# Designing a helical binder against an archaeal KEOPS component

The surface in question is a mixed one: greasy side chains from the target's helices form a patch, and acidic residues are scattered through and around it. A binder here has to bury oil and answer negative charge at the same time. The target is a KEOPS complex component from a Thermoplasmatales archaeon, and the binder is an 80-residue minibinder. KEOPS takes part in a universal modification of transfer RNA.

Every structure and outcome below is a model's prediction, and experiments might disagree.

Target sequence: MIIIGAKGKMRVEDAFRELKEFCERNSIIGQVFDADLVLGEEHLIVAYEHAKRAFEKGKNICKKIEMEMLLYAAGKRQINEAISLIGAKKEGRYAFFFYGEIEREKLTDFISSFGLKIDQKVIEFRKEKLKKIGISEKELSAIDEKFHKDLIFEKIALLDAIK

Starting binder: SRKRGILYLELFYEKIKGEKDPILKELAEAVKKLIESAKANDREGIKKYVERAQEILERAPEFLPPYGRRILDQTFKEVS

A model of the two together, with the target as the first chain:
Amino acid sequence: MIIIGAKGKMRVEDAFRELKEFCERNSIIGQVFDADLVLGEEHLIVAYEHAKRAFEKGKNICKKIEMEMLLYAAGKRQINEAISLIGAKKEGRYAFFFYGEIEREKLTDFISSFGLKIDQKVIEFRKEKLKKIGISEKELSAIDEKFHKDLIFEKIALLDAIK
Amino acid sequence: SRKRGILYLELFYEKIKGEKDPILKELAEAVKKLIESAKANDREGIKKYVERAQEILERAPEFLPPYGRRILDQTFKEVS
């Protein structure tokens, strides 16, 4: 798995279509997220593992695994809510997720072709992101600070049990 | 602390109490009884229902795998 952070204004007409075509040409899986809602690399890794398991068991809601991954990363049961929450915007900070055999340089060249600047710091966990993804003050007060990030992993895990 | 552990268990119970899945129903009942035992300072009840909850989770690890139960596992220690 390769996770690449970037920032700026996308200088392409349809970044989602370009990403899909790039991934198809290279026989890889790829997705892009609003990094302001990403709680570090492990967050996306766990979301991918859940999406993969859903496909293996035939319990997927979406036709494509990269779309299913949006559900788990957002902790949402409906794809439109997941896209609204954690989906990439036209401008800001981005987390690109890739899975498959490909050189990192090819990935960074592709991302740079959007006019974005590579910046891995945008993916890092920050306490300020917890409220953005929908974790309440009540939940935070009930839990030792060192486990606050684990609330997203609990939410992702329960999503399979509940949906 | 036990008091904070009880607060978390109440929030966790609220997340799962309305679910129809038989495994989640069993877990919700065990967690509810654990909360009652912890509030009553019933040490035998606490041990019983922590063990019951752990048995349920081991039977169906796909519901809450280890990386998704770190908080719950710590809370079981805190109320015990």

In the starting design, the binder's first helix lays Leu7, Leu11 and Phe12 along the target's Ala142, Lys138 and Glu154, while Lys15 pairs with the target's Glu139 and Glu154. Near the binder's other end, Ile71 sits against the target's Ile143, Asp150 and Leu151, beside a salt bridge from Arg70 to Asp150. Leu64, in a loop, covers the target's Ala157 and Leu158.

Each design below changes two binder residues in the current lead.

## F63I and T75V

Phe63, in a binder loop, rested on the target's Ala161. Thr75, on the last helix, had no steady contact with the target. With both replacements, the design was predicted to be superior to the starting one, and it became the current lead. Ile63 still covered Ala161, and Val75 still touched nothing steadily. A more compact greasy side chain may suit small Ala161 better, but the pair was tested together.

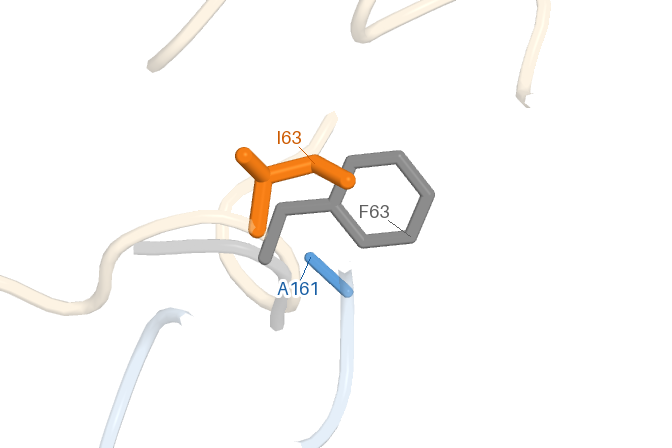
F63I beside the target's Ala161, with the old side chain in gray, the new one in orange and the target in blue. These views use one predicted model apiece and draw its polar contacts as dashes; the text counts only contacts that most of the models share.

## Y8R and R70Q

Tyr8, on the first helix, packed against the target's Ile143 and Glu154 and hydrogen-bonded to Glu154. Arg70, on the last helix, formed salt bridges with the target's Glu42 and Asp150. The model expected this double replacement to weaken binding severely, so the lead stayed put. It gave no dependable arrangement at the interface, so there are no new contacts to read. One likely factor is that glutamine lacks the positive charge arginine offered to two acids.

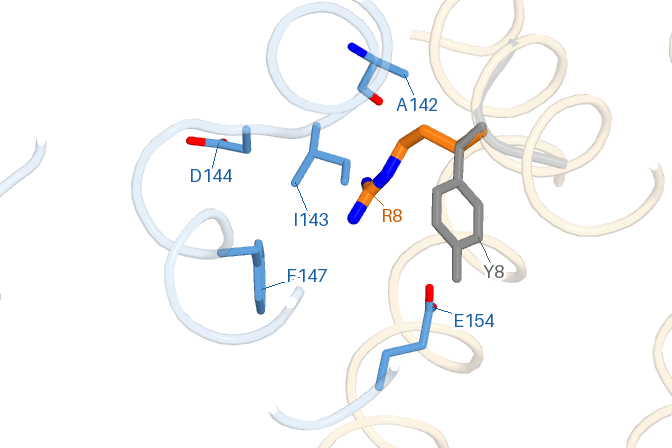
Y8R, laid onto the earlier design's pose, near the target's Ala142, Ile143, Asp144, Phe147 and Glu154.

## F12Y and K17E

Phe12, on the first helix, packed on the target's Glu154; Lys17, in the loop that follows, made no steady contact. Set against the current lead, the design was predicted to be inferior and was dropped. Tyr12 kept Glu154 and added the target's Leu158, while Glu17 touched nothing steadily. Elsewhere, Arg70 lost its salt bridge with Glu42. Tyrosine's polar hydroxyl may be a poor neighbor for Leu158, though the paired change clouds the reading.

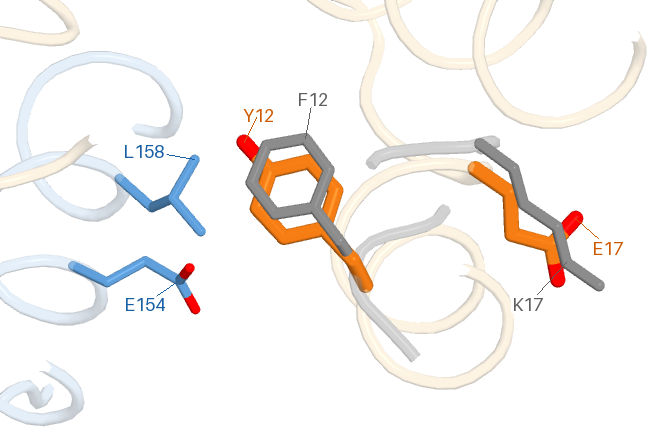
F12Y and K17E, with the target's Glu154 and Leu158.

## I16F and L64I

Ile16, at the end of the first helix, only grazed the target's Leu158 and Ile162. Leu64 packed squarely on Leu158. Together, the replacements appeared strongly detrimental to predicted binding, and the lead was unchanged. No reliable interface emerged from the model. Isoleucine is about as greasy as leucine, so loss of hydrophobicity does not explain the result, and the pair leaves the cause open.

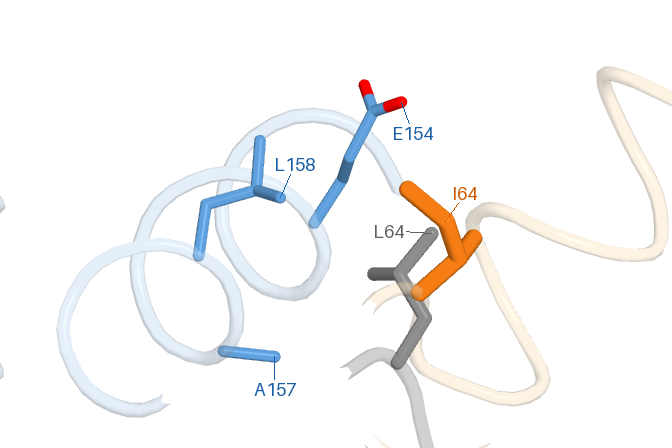
L64I near the target's Glu154, Ala157 and Leu158.

## Y8F and E62K

This design kept the ring at position 8 but removed the hydroxyl, and with it the means of hydrogen-bonding to the target's Glu154. Glu62, in a loop, sat loosely near the target's Lys57. The model placed the design below the current lead, which was retained. Phe8 still packed on Ile143 but no longer on Glu154. Lys62 now faced Lys57, and two like charges so close together probably did not help.

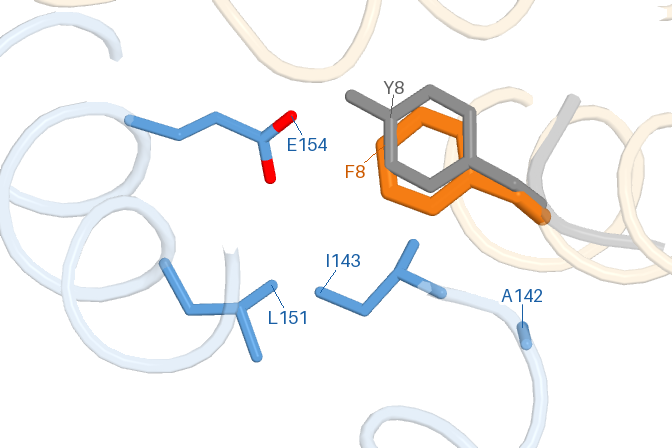
Y8F with the target's Ala142, Ile143, Leu151 and Glu154.

## L11F and R70K

Leu11, on the first helix, packed on the target's Lys138 and Glu139, while Arg70 held its salt bridges with Glu42 and Asp150. Predicted binding was indistinguishable from that of the current lead, so neither replacement was carried forward. Phe11 covered the same two target residues. Lys70 packed on Phe147 and Asp150, without a clear salt bridge. Keeping a positive charge near the acids may be why so little changed.

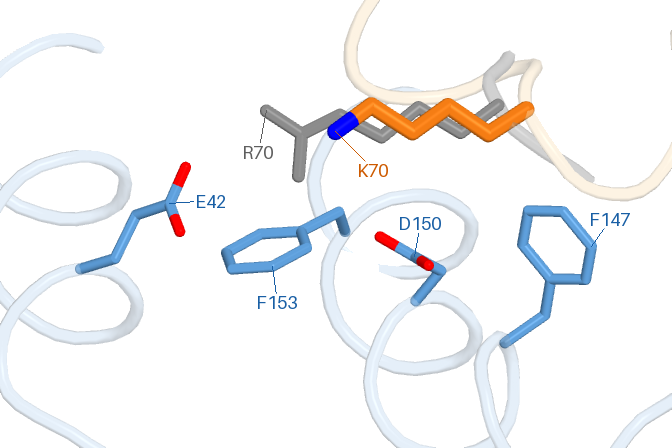
R70K among the target's Glu42, Phe147, Asp150 and Phe153.

## I16G and E62A

Ile16 made its light contact with the target's Leu158 and Ile162, and Glu62 hovered near Lys57. The design was expected to bind less well than the current lead, and it was set aside. Gly16 reached nothing, and Ala62 only brushed the target's Ala157. Salt bridges from Lys15 to Glu139 and from Arg70 to Glu42 also disappeared. Glycine has no side chain to cover a greasy surface, which may account for part of the loss.

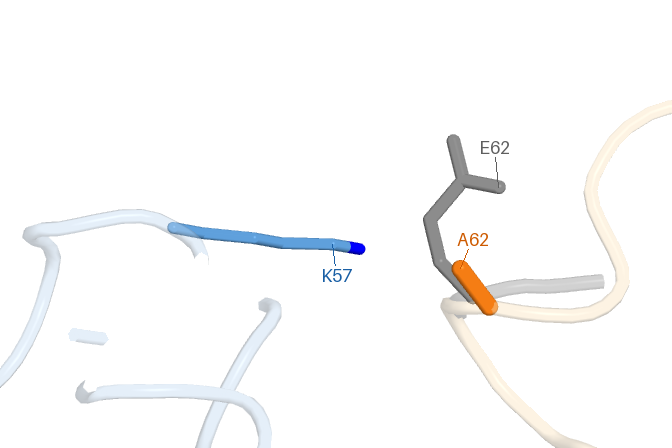
E62A near the target's Lys57.

## I63F and Y67H

Here position 63 returned to its original phenylalanine. Ile63 had been packing on the target's Ala161, and Tyr67, on the last helix, packed on Val46 and His50 and hydrogen-bonded to His50 and Arg53. The model judged the design inferior, and the lead held. Phe63 moved to Ala157 and Leu158, while His67 hydrogen-bonded to Glu42 and packed on Val46 and Phe153. Histidine's smaller ring may cover less than tyrosine's, but the two effects cannot be separated.

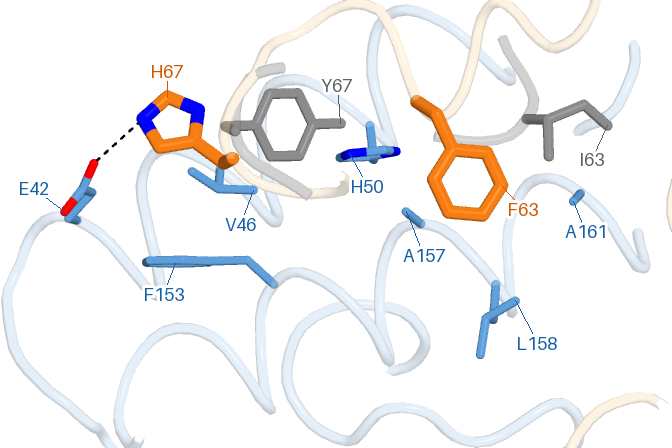
Y67H and I63F, with the target's Glu42, Val46, His50, Phe153, Ala157, Leu158 and Ala161.

## I16L and I71A

Ile16 grazed Leu158 and Ile162, whereas Ile71, on the last helix, packed on the target's Ile143, Asp150 and Leu151. Binding was predicted to fall far below that of the current lead, which stayed in place. Leu16 still brushed Leu158, but Ala71 retained only a faint touch on Asp150. Alanine is probably too small to fill the space isoleucine had occupied.

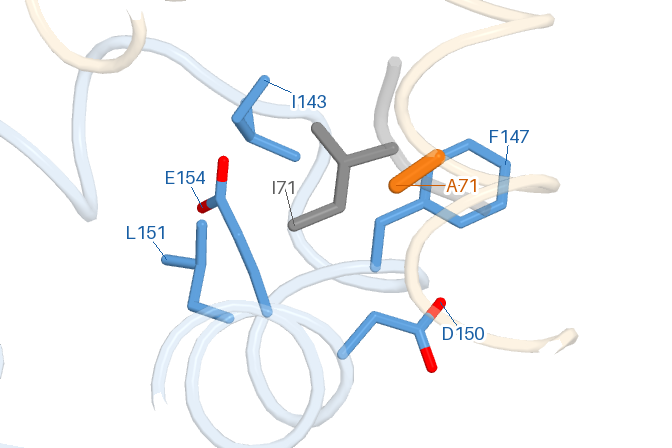
I71A near the target's Ile143, Phe147, Asp150, Leu151 and Glu154.

## Y8M and I35V

Tyr8 still packed on Ile143 and hydrogen-bonded to Glu154 in the lead. Ile35, on the second helix, had no steady target contact. The pair appeared heavily detrimental to predicted binding, and neither replacement was kept. Met8 packed on the target's Ala142 and Ile143, and Val35 remained away from the target. Arg70 again lost Glu42. These contacts do not account for so large a drop.

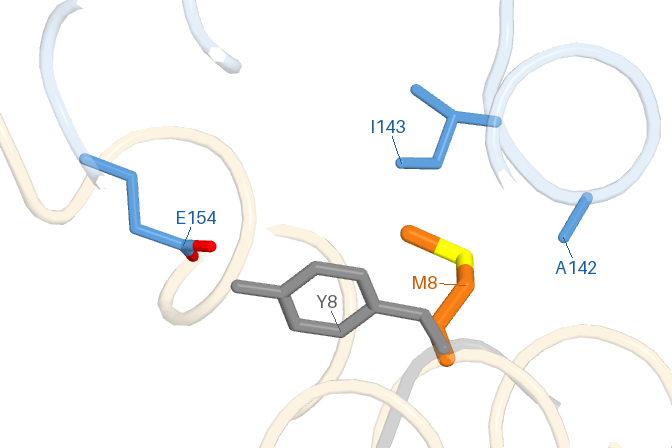
Y8M with the target's Ala142, Ile143 and Glu154.

## E19Y and I71Y

Glu19, in a loop, packed on the target's Ile162, and Ile71 covered Ile143, Asp150 and Leu151. The model ranked this design far behind the current lead, which did not change. On paper the new side chains touched more: Tyr19 reached Leu158, Ala161 and Lys163, while Tyr71 met Ile143, Phe147 and Leu151 and hydrogen-bonded to Glu154. But Leu24 and Ile63 both came off Ala161. Tyrosine's bulk may have pushed neighboring contacts aside.

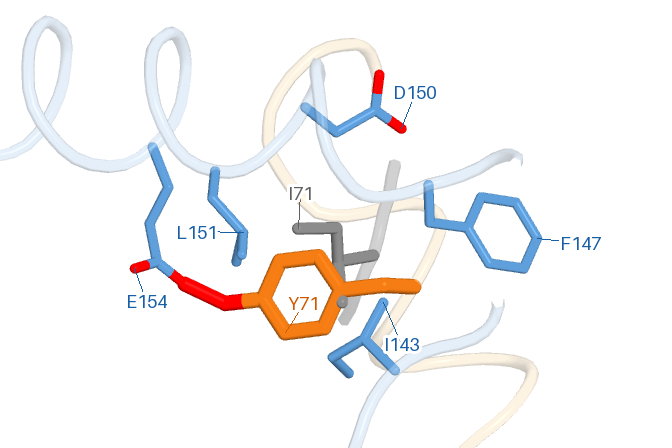
I71Y among the target's Ile143, Phe147, Asp150, Leu151 and Glu154.

## L64V and I71K

Leu64 packed on the target's Leu158, and Ile71 on Ile143, Asp150 and Leu151. Much weaker binding was expected from this design, and the lead remained as it was. The model offered no trustworthy placement for either new side chain. A charged lysine is probably a poor substitute for isoleucine against Ile143 and Leu151, even with Asp150 nearby.

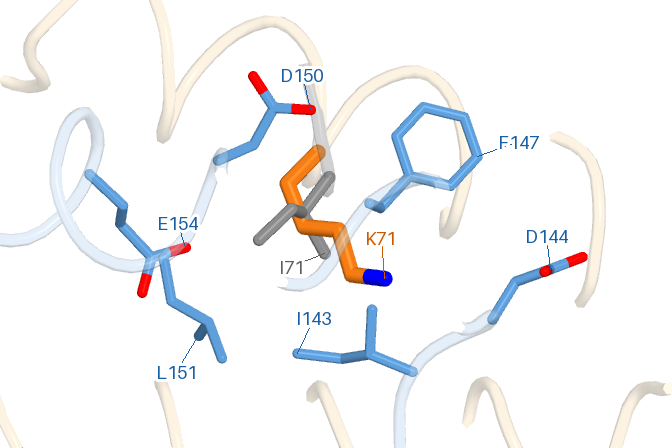
I71K, laid onto the earlier design's pose, near the target's Ile143, Asp144, Phe147, Asp150, Leu151 and Glu154.

## G68S and I71L

Gly68, on the last helix, passed close to the target's Phe153, Glu154 and Ala157, and Ile71 made its usual contacts. Against the current lead, the design was predicted to be much inferior, so it was not adopted. Ser68 stayed similarly close, now also near His50. Leu71 packed on Ile143, Phe147 and Leu151 but not on Asp150. With greasy contact largely preserved, the contacts leave the size of the loss unexplained.

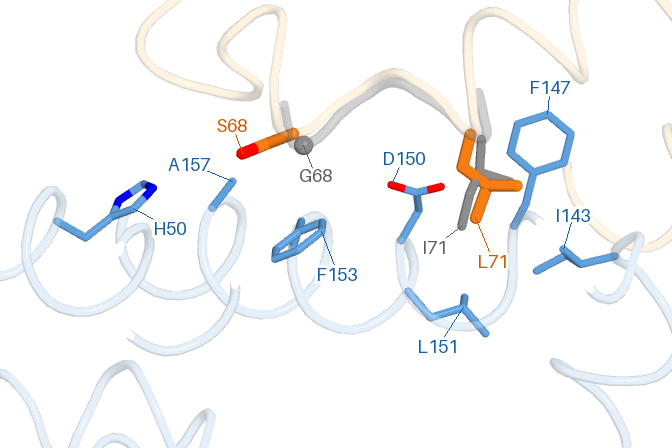
I71L and G68S, with the target's His50, Ile143, Phe147, Asp150, Leu151, Phe153 and Ala157.

## Y8A and P65G

Tyr8 packed on Ile143 and Glu154 and hydrogen-bonded to Glu154; Pro65, in a loop, lightly met the target's Ala157. This design was predicted to outperform the current lead and replaced it, carrying Y8A and P65G forward alongside F63I and T75V. Ala8 only skimmed Ala142 and Ile143, and Gly65 stayed near Ala157. Meanwhile, Leu7 gained Lys138, Ile16 packed on Leu158, and Glu19 formed a salt bridge with Arg77. A small side chain at position 8 may let its neighbors settle closer, though P65G could share the credit.

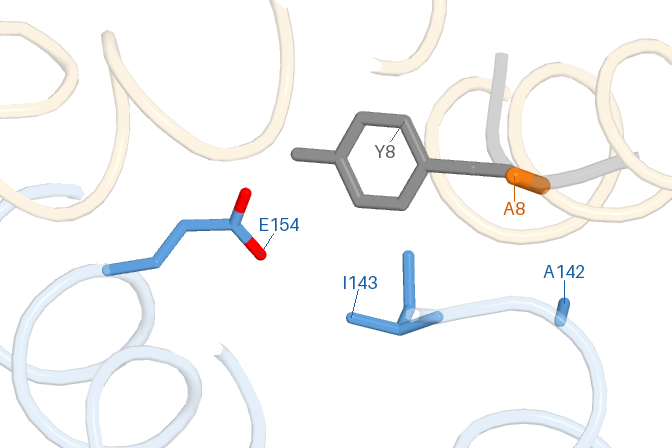
Y8A near the target's Ala142, Ile143 and Glu154.

## L64F and I71Q

In the new lead, Leu64 packed on the target's Leu158, and Ile71 on Phe147, Asp150 and Leu151. The model foresaw a large loss of binding, and the lead was kept. Phe64 still covered Leu158. Gln71 packed on Ile143, Phe147 and Asp150 and hydrogen-bonded to Glu154, but it gave up Leu151. A polar side chain is probably a poor match for this greasy spot, even with a hydrogen bond gained.

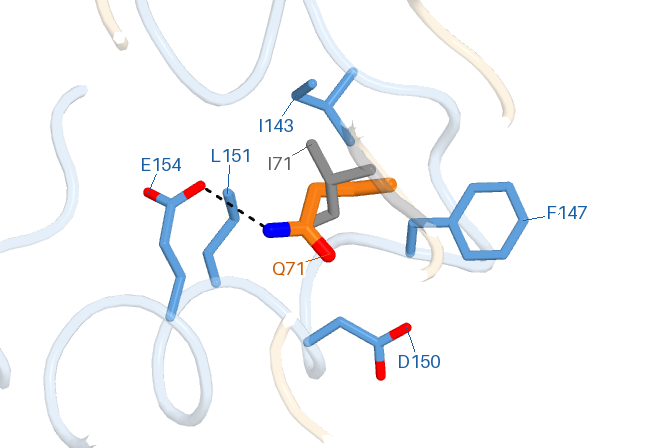
I71Q among the target's Ile143, Phe147, Asp150, Leu151 and Glu154.

## L7F and L64D

Leu7, on the first helix, packed on the target's Lys138 and Ala142, and Leu64 on Leu158. The combination appeared severely detrimental to predicted binding, so the lead stood. Phe7 held the same two target residues, but Asp64 had no steady contact. A negative charge is a poor partner for Leu158, which may explain much of the loss, though L7F was not tested alone.

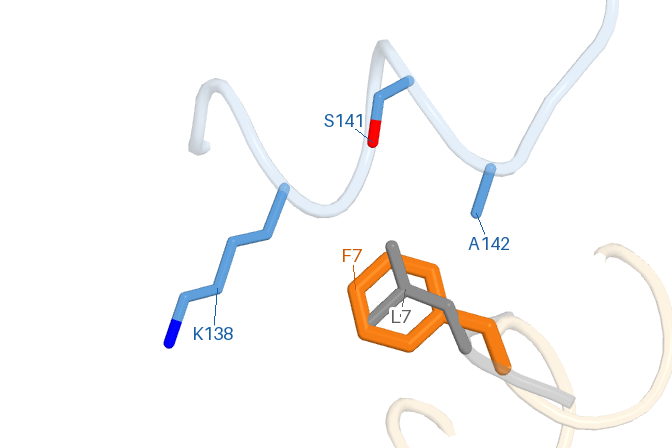
L7F with the target's Lys138, Ser141 and Ala142.

## The best design

The overall best was the design that introduced Y8A and P65G on top of F63I and T75V. It was predicted to be far better than the starting binder.

Final binder: SRKRGILALELFYEKIKGEKDPILKELAEAVKKLIESAKANDREGIKKYVERAQEILERAPEILGPYGRRILDQVFKEVS

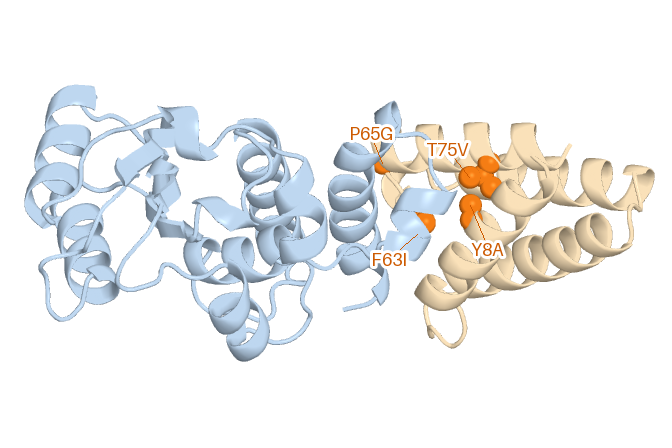
The whole final complex, with the target in pale blue, the binder in pale orange, and the side chains that differ from the start as orange spheres.

## What this target wants from a binder

The predictions favor isoleucine at binder position 71, against the target's Phe147, Asp150 and Leu151. Alanine, leucine, tyrosine, lysine and glutamine all came with large losses, though always alongside a second change. Leucine at 64, over the target's Leu158, has similar support: isoleucine, valine, phenylalanine and aspartate each appeared in a much weaker design, again never alone.

Around that greasy core, positive charge suits the target's acids. Lys15 answers Glu139 and Glu154, and position 70 seems to accept arginine or lysine near Asp150; the design with an uncharged glutamine there fared badly. On the first helix, Leu7, Leu11 and Phe12 supply greasy cover, and phenylalanine may also be tolerated at 11.

Position 8 is a caution against counting contacts. Alanine was part of an improvement, while arginine, phenylalanine and methionine were all in weaker designs, so small seems better there. Isoleucine at 63 looks preferable to phenylalanine, with the same doubt about paired changes.

The predictions advise against polar or charged side chains over Leu158 and Leu151, a lysine facing the target's Lys57, and extra bulk that gains contacts in one place while loosening them in another.